User: An asparagine in a helix, with a tyrosine right after it, marks this site on a DUF3013 family protein from Lactobacillus selangorensis. What should a 68-residue minibinder offer it?
Target: MAIKMKETILDALDRGMDDLTFGGELAVNWDKEARVFELDFTLEAENAHQIEVEDQGGHLNDGGKLTYEDSVLFYDETHLNGEDYADNYLTVIPFQGRKGIKKYVLDGFFKYFEDVLADGESDLMDFLDVDETDDTFLMHWDEKKFQAVLEHEPQSNERYLYPSY
Starting binder: MEKVEVKGYEIEVVNPIPIKDSDDEDGEIRYLVTIKIREGGLAIPRIEVEVRNSEELKKVVEEIAKLL

Predicted structure:
């Protein structure tokens, strides 16, 4: 009997990141003890107002670029309550222990996330075009929009499994 | 963005947002930066600080690292 390994949450995250039409940096980190995946992303924009920093060699970093980083937490709801950490992430998304996550949830996440990233890039550029502002820039996750995207996915019981070892 | 590890904590400085509040700044720009700290792979509440330059930022990071 030839047994093919089922696709894991980590495999799906890696593929989803590769398939995004996003030019910024993306990374995922799996913390096995906490049973979480953290998806990190970085927006970059040209800006004359960046922090000028000197590195250890005495250089001034005068590049005119601004970066903005945020993260998404995927957590095992049988192990911890991700809502206790929600203020520290763009959003938190539960999965169900070794059963992992329903495919339509993670697939729908990437569909909405692509929109969030595109809107964020546009909003960051708009923010930087204003020379005088008291406001800060923040990424936004709209739960109603996310749920609407999920409702248009094929509703299936198929799952990406939690990686085993 | 550099990460510093101290006793299971991971410290990272992110999101240096220029502040042009208040009128009459002498062209001096301040930055609101976020200090992210992870404990056991999970983020704890962020620390936001205003800094004028890299030297101030380095001092803040060093003080936070001492307190962990």
């Amino acid at each position: 009997m030839a047994i093919k390994m089922k696709e894991t949450i980590l495999d799906a995250l890696d593929r989803g990141m590769d398939d995004l039409t996003f030019g910024g940096e993306l990374a995922v980190n799996w913390d096995k003890e906490a049973r979480v995946f953290e998806l990190d992303f970085t927006l970059e924009a040209e800006n004359a107002h960046q922090i000028e920093v000197e590195d250890q060699g005495g250089h001034l970093n005068d590049g005119g670029k601004l970066t903005y980083e945020d993260s998404v937490l995927f957590y095992d709801e049988t192990h911890l309550n991700g809502e206790d950490y929600a203020d520290n992430y763009l959003t938190v998304i539960p999965f169900q222990g070794r059963k992992g996550i329903k495919k339509y949830v993670l697939d729908g996440f990437f569909k909405y996330f692509e929109d969030v990233l595109a809107d964020g890039e546009s909003d960051l550029m708009d923010f930087l075009d204003v020379d005088e502002t008291d406001d800060t820039f923040l990424m936004h996750w709209d739960e109603k929009k996310f749920q609407a995207v999920l409702e248009h996915e094929p509703q299936s019981n198929e799952r990406y499994l939690y990686p085993s070892y | 963005m550099e990460k510093v590890e101290v006793k299971g904590y991971e410290i990272e400085v992110v999101n240096p947002i220029p502040i042009k509040d208040s009128d009459d700044e002498d062209g001096e720009i301040r930055y609101l930066v976020t200090i992210k700290i992870r404990e056991g792979g999970l983020a704890i509440p962020r620390i936001e600080v205003e800094v004028r330059n890299s030297e101030e930022l380095k001092k803040v990071v060093e003080e936070i690292a001492k307190l962990l």

Reply: That asparagine is the target's N88, and the starting binder has no reliable pose on the protein. Every structure and binding effect here is predicted by computation, with nothing measured in a laboratory. Each candidate is compared with the parent, the best design so far.

User: What does L42Y do, in the binder's fourth strand?

Reply: The modelled interaction gets weaker. Tyrosine is bulkier and more polar than leucine, but neither version docks convincingly, so the cause is unclear.

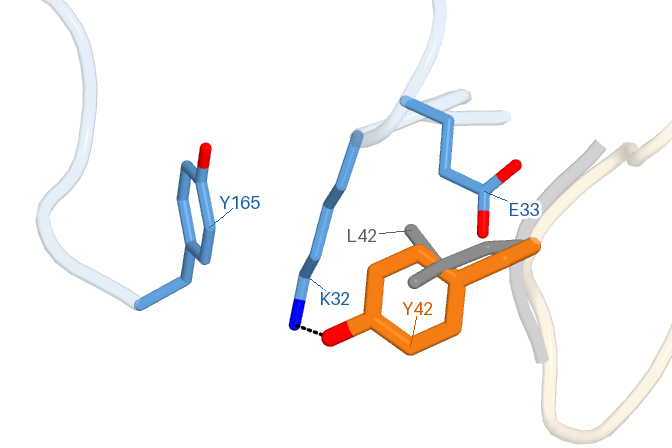
L42Y near target K32, E33 and Y165, with the old binder overlaid on the new pose; old side chains are gray, new ones orange and target residues blue. Each close-up shows one of several predicted models, with close polar atoms joined by dashes; the discussion ignores those that don't recur across predictions.

User: And N15K, in the second strand?

Reply: It also weakens the modelled interaction. A long, positive side chain replaces a short, neutral one, with no dependable contacts to compare.

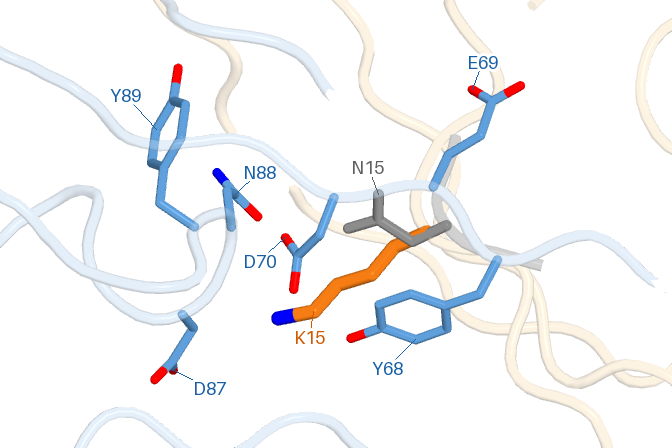
N15K near target Y68, E69 and D70, with the old binder overlaid on the new pose.

User: What about A43D, in the fourth strand?

Reply: The predicted interaction is weaker. Aspartate generally suits strands poorly, which may matter, though the binder's placement remains uncertain.

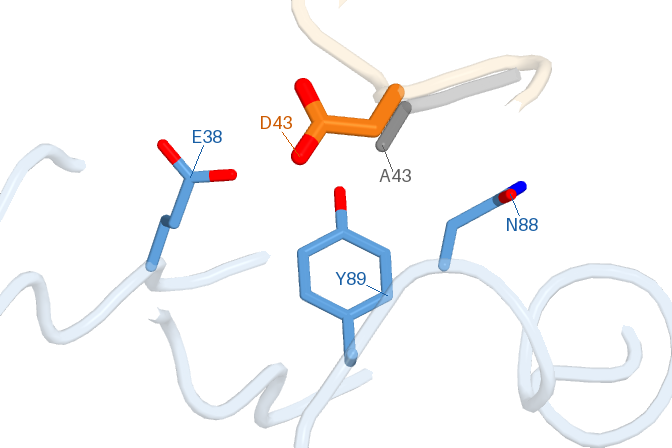
A43D with target E38, N88 and Y89.

User: How does D21R fare, in a loop?

Reply: Reversing this charge weakens the modelled interaction. Without a trustworthy pose, no contact accounts for it.

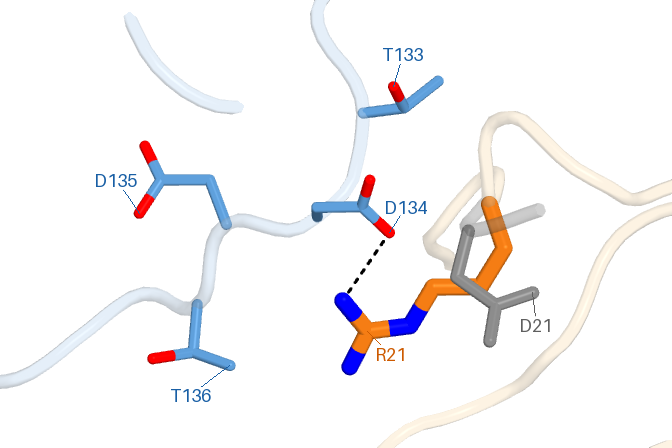
D21R with target T133, D134, D135 and T136.

User: And Y31R, in the third strand?

Reply: Again the modelled interaction gets weaker. An aromatic ring gives way to a flexible, charged group, but the docking is too uncertain to say why that hurts.

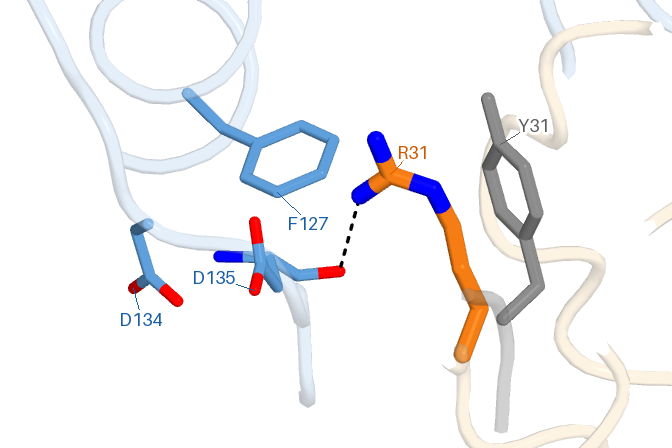
Y31R near target F127, D134 and D135, with the old binder overlaid on the new pose.

User: What about R38K, in the same strand?

Reply: The modelled interaction stays about the same. The positive charge is preserved and the pose is still unresolved, so the parent is kept.

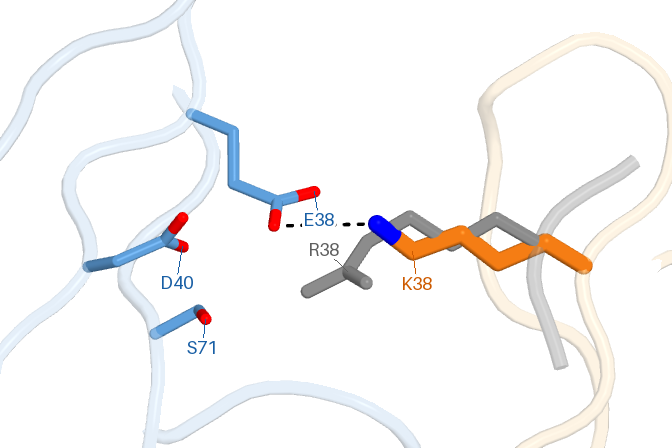
R38K with target E38, D40 and S71.

User: What does V14N do, in the second strand?

Reply: It makes the modelled interaction weaker. Losing a strand-favoring valine could unsettle the binder, but there are no reliable contacts to check this against.

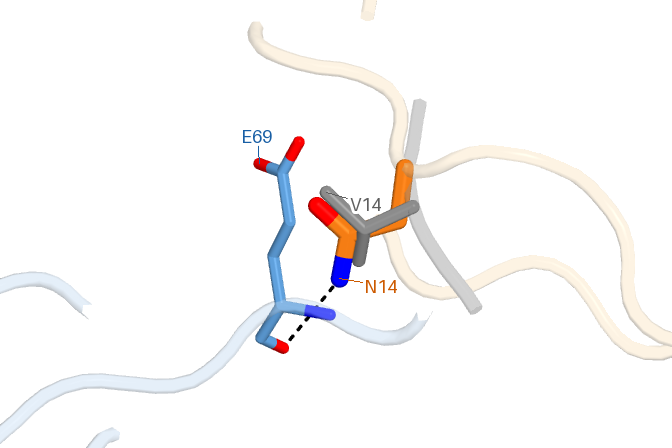
V14N with target E69.

User: And A43V?

Reply: The modelled interaction gets stronger, and this candidate becomes the parent. A credible pose appears, with binder V43 lying against target N88 and Y89 and hydrogen-bonding to both through its backbone. Branched, nonpolar valine probably steadies the strand and fills space in a way that neither alanine nor aspartate does.

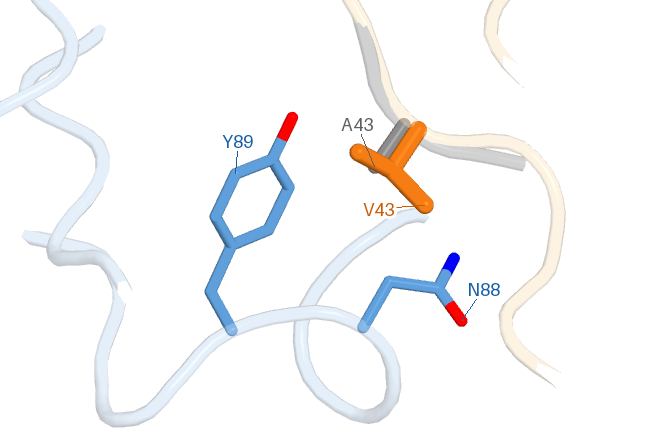
A43V with target N88 and Y89.

User: How does N15D fare on that parent?

Reply: The modelled interaction gets much weaker. Binder N15 rests on target Y68 and E69 and hydrogen-bonds to the E69 backbone, whereas with aspartate the pose becomes unreliable. Aspartate has nearly the same shape, but it lacks the amide's hydrogen-bond donor and puts a negative charge beside a glutamate, and either could be responsible.

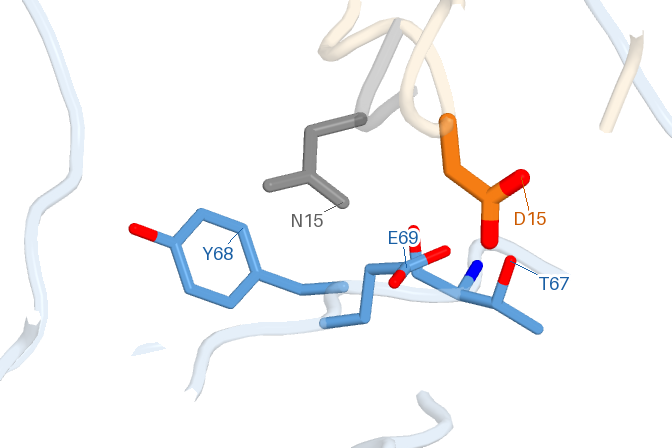
N15D, overlaid on the parent's pose, with target T67, Y68 and E69.

User: What about P16E, next along the strand?

Reply: This strengthens the modelled interaction and is carried forward. Proline touches only target L60, while glutamate keeps that contact, adds H59 and hydrogen-bonds to the L60 backbone. Elsewhere, binder K20 moves from target H49 to F127, and binder K36 gains a hydrogen bond to target S71. Extra reach and a polar tip may both help.

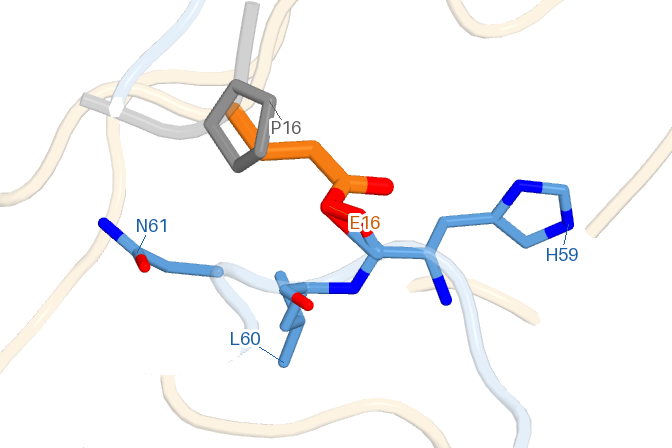
P16E with target H59, L60 and N61.

User: And I44F, in the fourth strand?

Reply: The modelled interaction weakens sharply. Binder I44 sits against Y85 in a target helix, and with phenylalanine there is no longer a convincing pose. Both are hydrophobic, so the ring's size or shape is the likely problem.

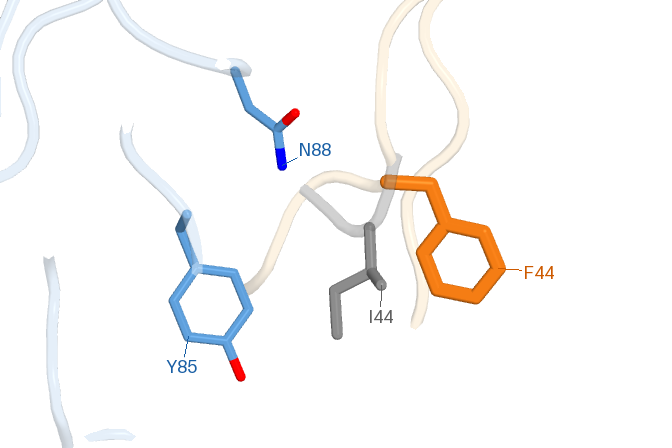
I44F with target Y85 and N88.

User: What does D21R do on the current parent?

Reply: This time the modelled interaction gets stronger, giving a new parent. Aspartate has no lasting contact, but arginine lies along target D134 and hydrogen-bonds to the backbone of T133, D134 and D135. Binder I17 gains target F137, and binder I19 gains F127 and T133, although binder K20 lets go of F127. A long, positive side chain suits this acidic loop, apparently only once the rest of the binder is settled, since the same mutation hurt the starting design.

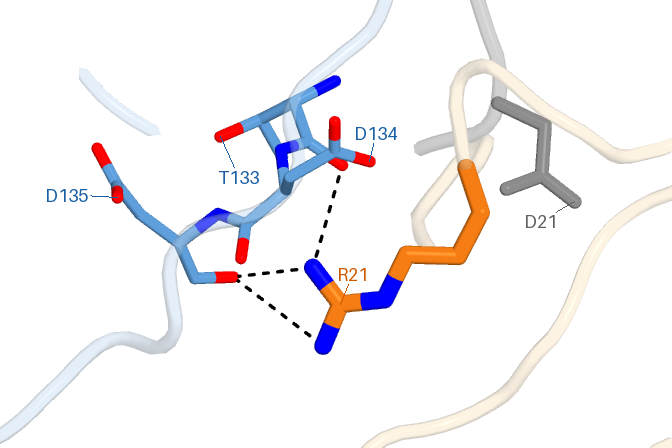
D21R with target T133, D134 and D135.

User: How about E48K, in the fourth strand?

Reply: The result is a far weaker modelled interaction. Lysine makes fuller contact with target L138 than glutamate does, and binder Y31 gains target N61. However, binder K36 loses its bond to target S71, and binder R46 trades a bond from its own backbone to target N88 for one to N88's backbone. These shifts don't clearly explain so large a loss.

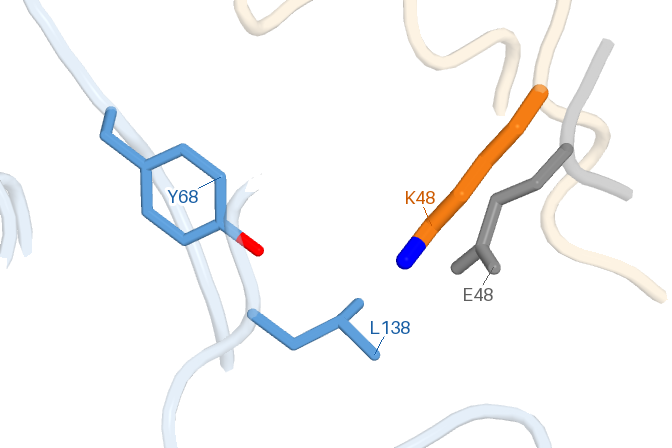
E48K with target Y68 and L138.

User: And N15Y?

Reply: The modelled interaction gets much weaker. Tyrosine still touches target Y68, but the hydrogen bond to the E69 backbone disappears, and binder I17 loses its own contact with Y68. With lysine, aspartate and tyrosine all faring worse, this position seems to need a small, neutral hydrogen-bond donor.

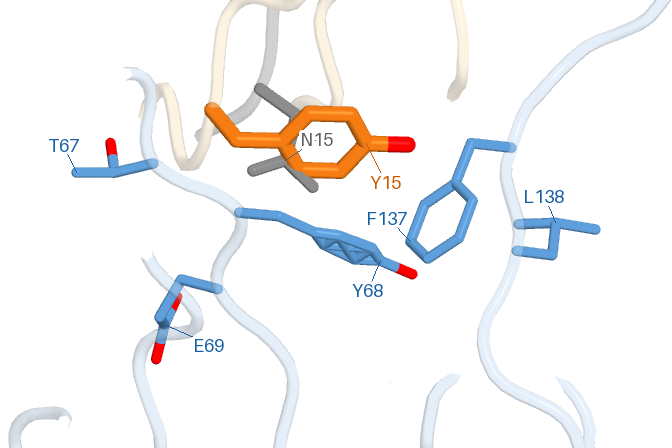
N15Y with target Y68, E69 and F137.

User: What does R46E do, in the fourth strand?

Reply: It greatly weakens the modelled interaction. Binder R46 forms a salt bridge with target D70 and leans on N88, to which its backbone hydrogen-bonds. With glutamate, no dependable pose remains, probably because attraction to D70 turns into repulsion.

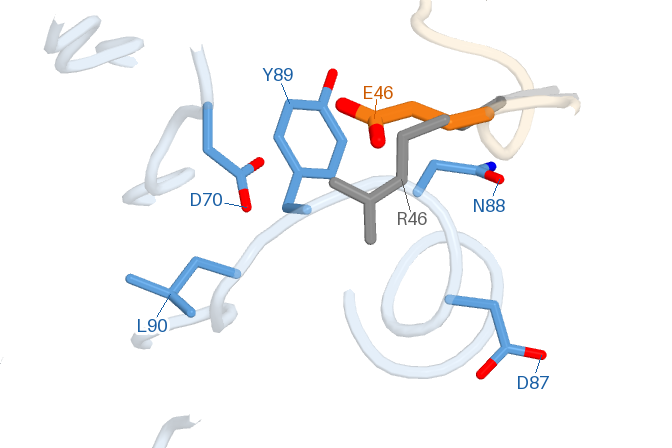
R46E, overlaid on the parent's pose, with target D70, N88 and Y89.

User: What about K20F, in the loop?

Reply: The modelled interaction gets weaker. Lysine touches target E132 and pairs backbone to backbone with T133, while phenylalanine lies against H49 instead. Binder E16 gains a backbone bond to target N61, but binder I17, I19 and R21 lose contacts with target F137, T133 and D135, respectively. The ring appears to draw this segment away from the acidic loop.

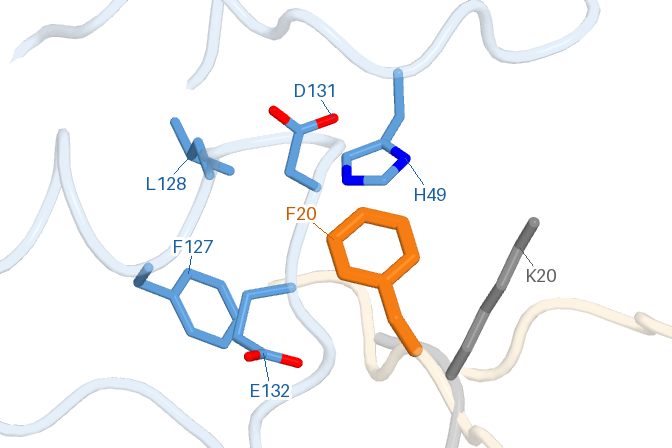
K20F with target H49, F127 and E132.

User: And P45I, in the fourth strand?

Reply: The modelled interaction gets stronger, and the mutation is kept. Isoleucine, like proline, only grazes target N88, so the benefit looks indirect. Binder I44 gains a backbone hydrogen bond to N88 and binder E48 bonds to target T136, while binder K36 loses S71. Removing proline may let the strand take a more regular shape.

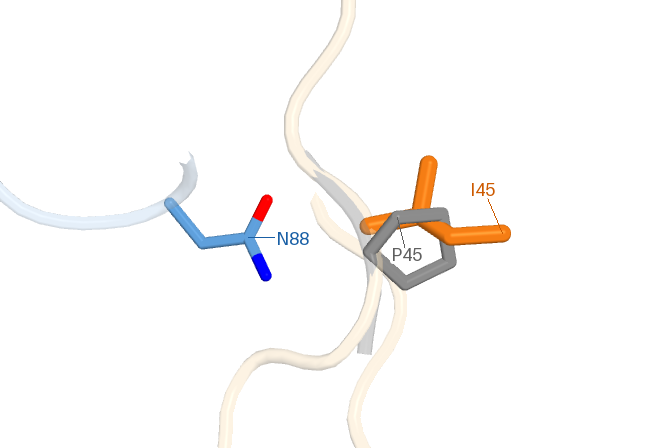
P45I with target N88.

User: Which design comes out best overall?

Reply: The one combining A43V, P16E, D21R and P45I. Its modelled interaction is far stronger than the starting binder's, and its interface is predicted with confidence.
Final binder: MEKVEVKGYEIEVVNEIPIKRSDDEDGEIRYLVTIKIREGGLVIIRIEVEVRNSEELKKVVEEIAKLL

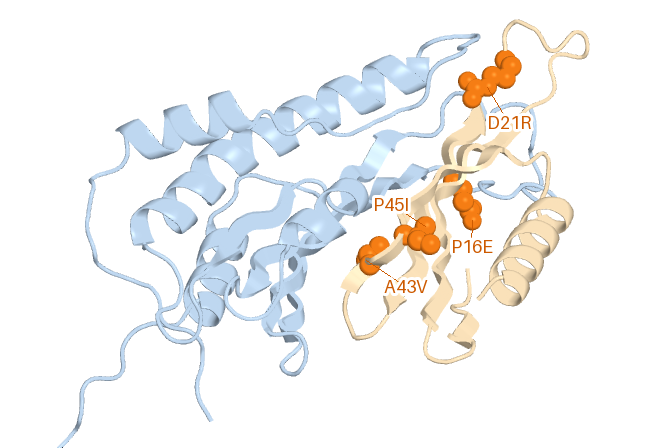
The whole final complex, with the target pale blue, the binder pale orange and side chains that differ from the start as orange spheres.

User: So what does this target want from a binder?

Reply: The predictions favor a fourth strand that offers backbone hydrogen bonds around target N88, with branched, nonpolar side chains at binder positions 43 to 45 and arginine at 46 to pair with target D70. Binder L42 adds hydrophobic contact with target V36, L73 and Y85.

In the second strand, they favor asparagine at 15 for the target's E69 backbone and glutamate at 16 beside target L60, while binder I17 and I19 cover a patch that includes target Y68, F127 and F137. Binder K20 and R21 hold the target's acidic loop, largely through its backbone. Binder K36 and R38 form salt bridges with target E69 and E38, though their individual worth is not established.

The predictions argue against aromatic rings at binder positions 15, 20 and 44, negative charges at 15 and 46, and prolines at 16 and 45. Even on this acidic target, added positive charge needs the right setting, and the models prefer glutamate to lysine at binder position 48.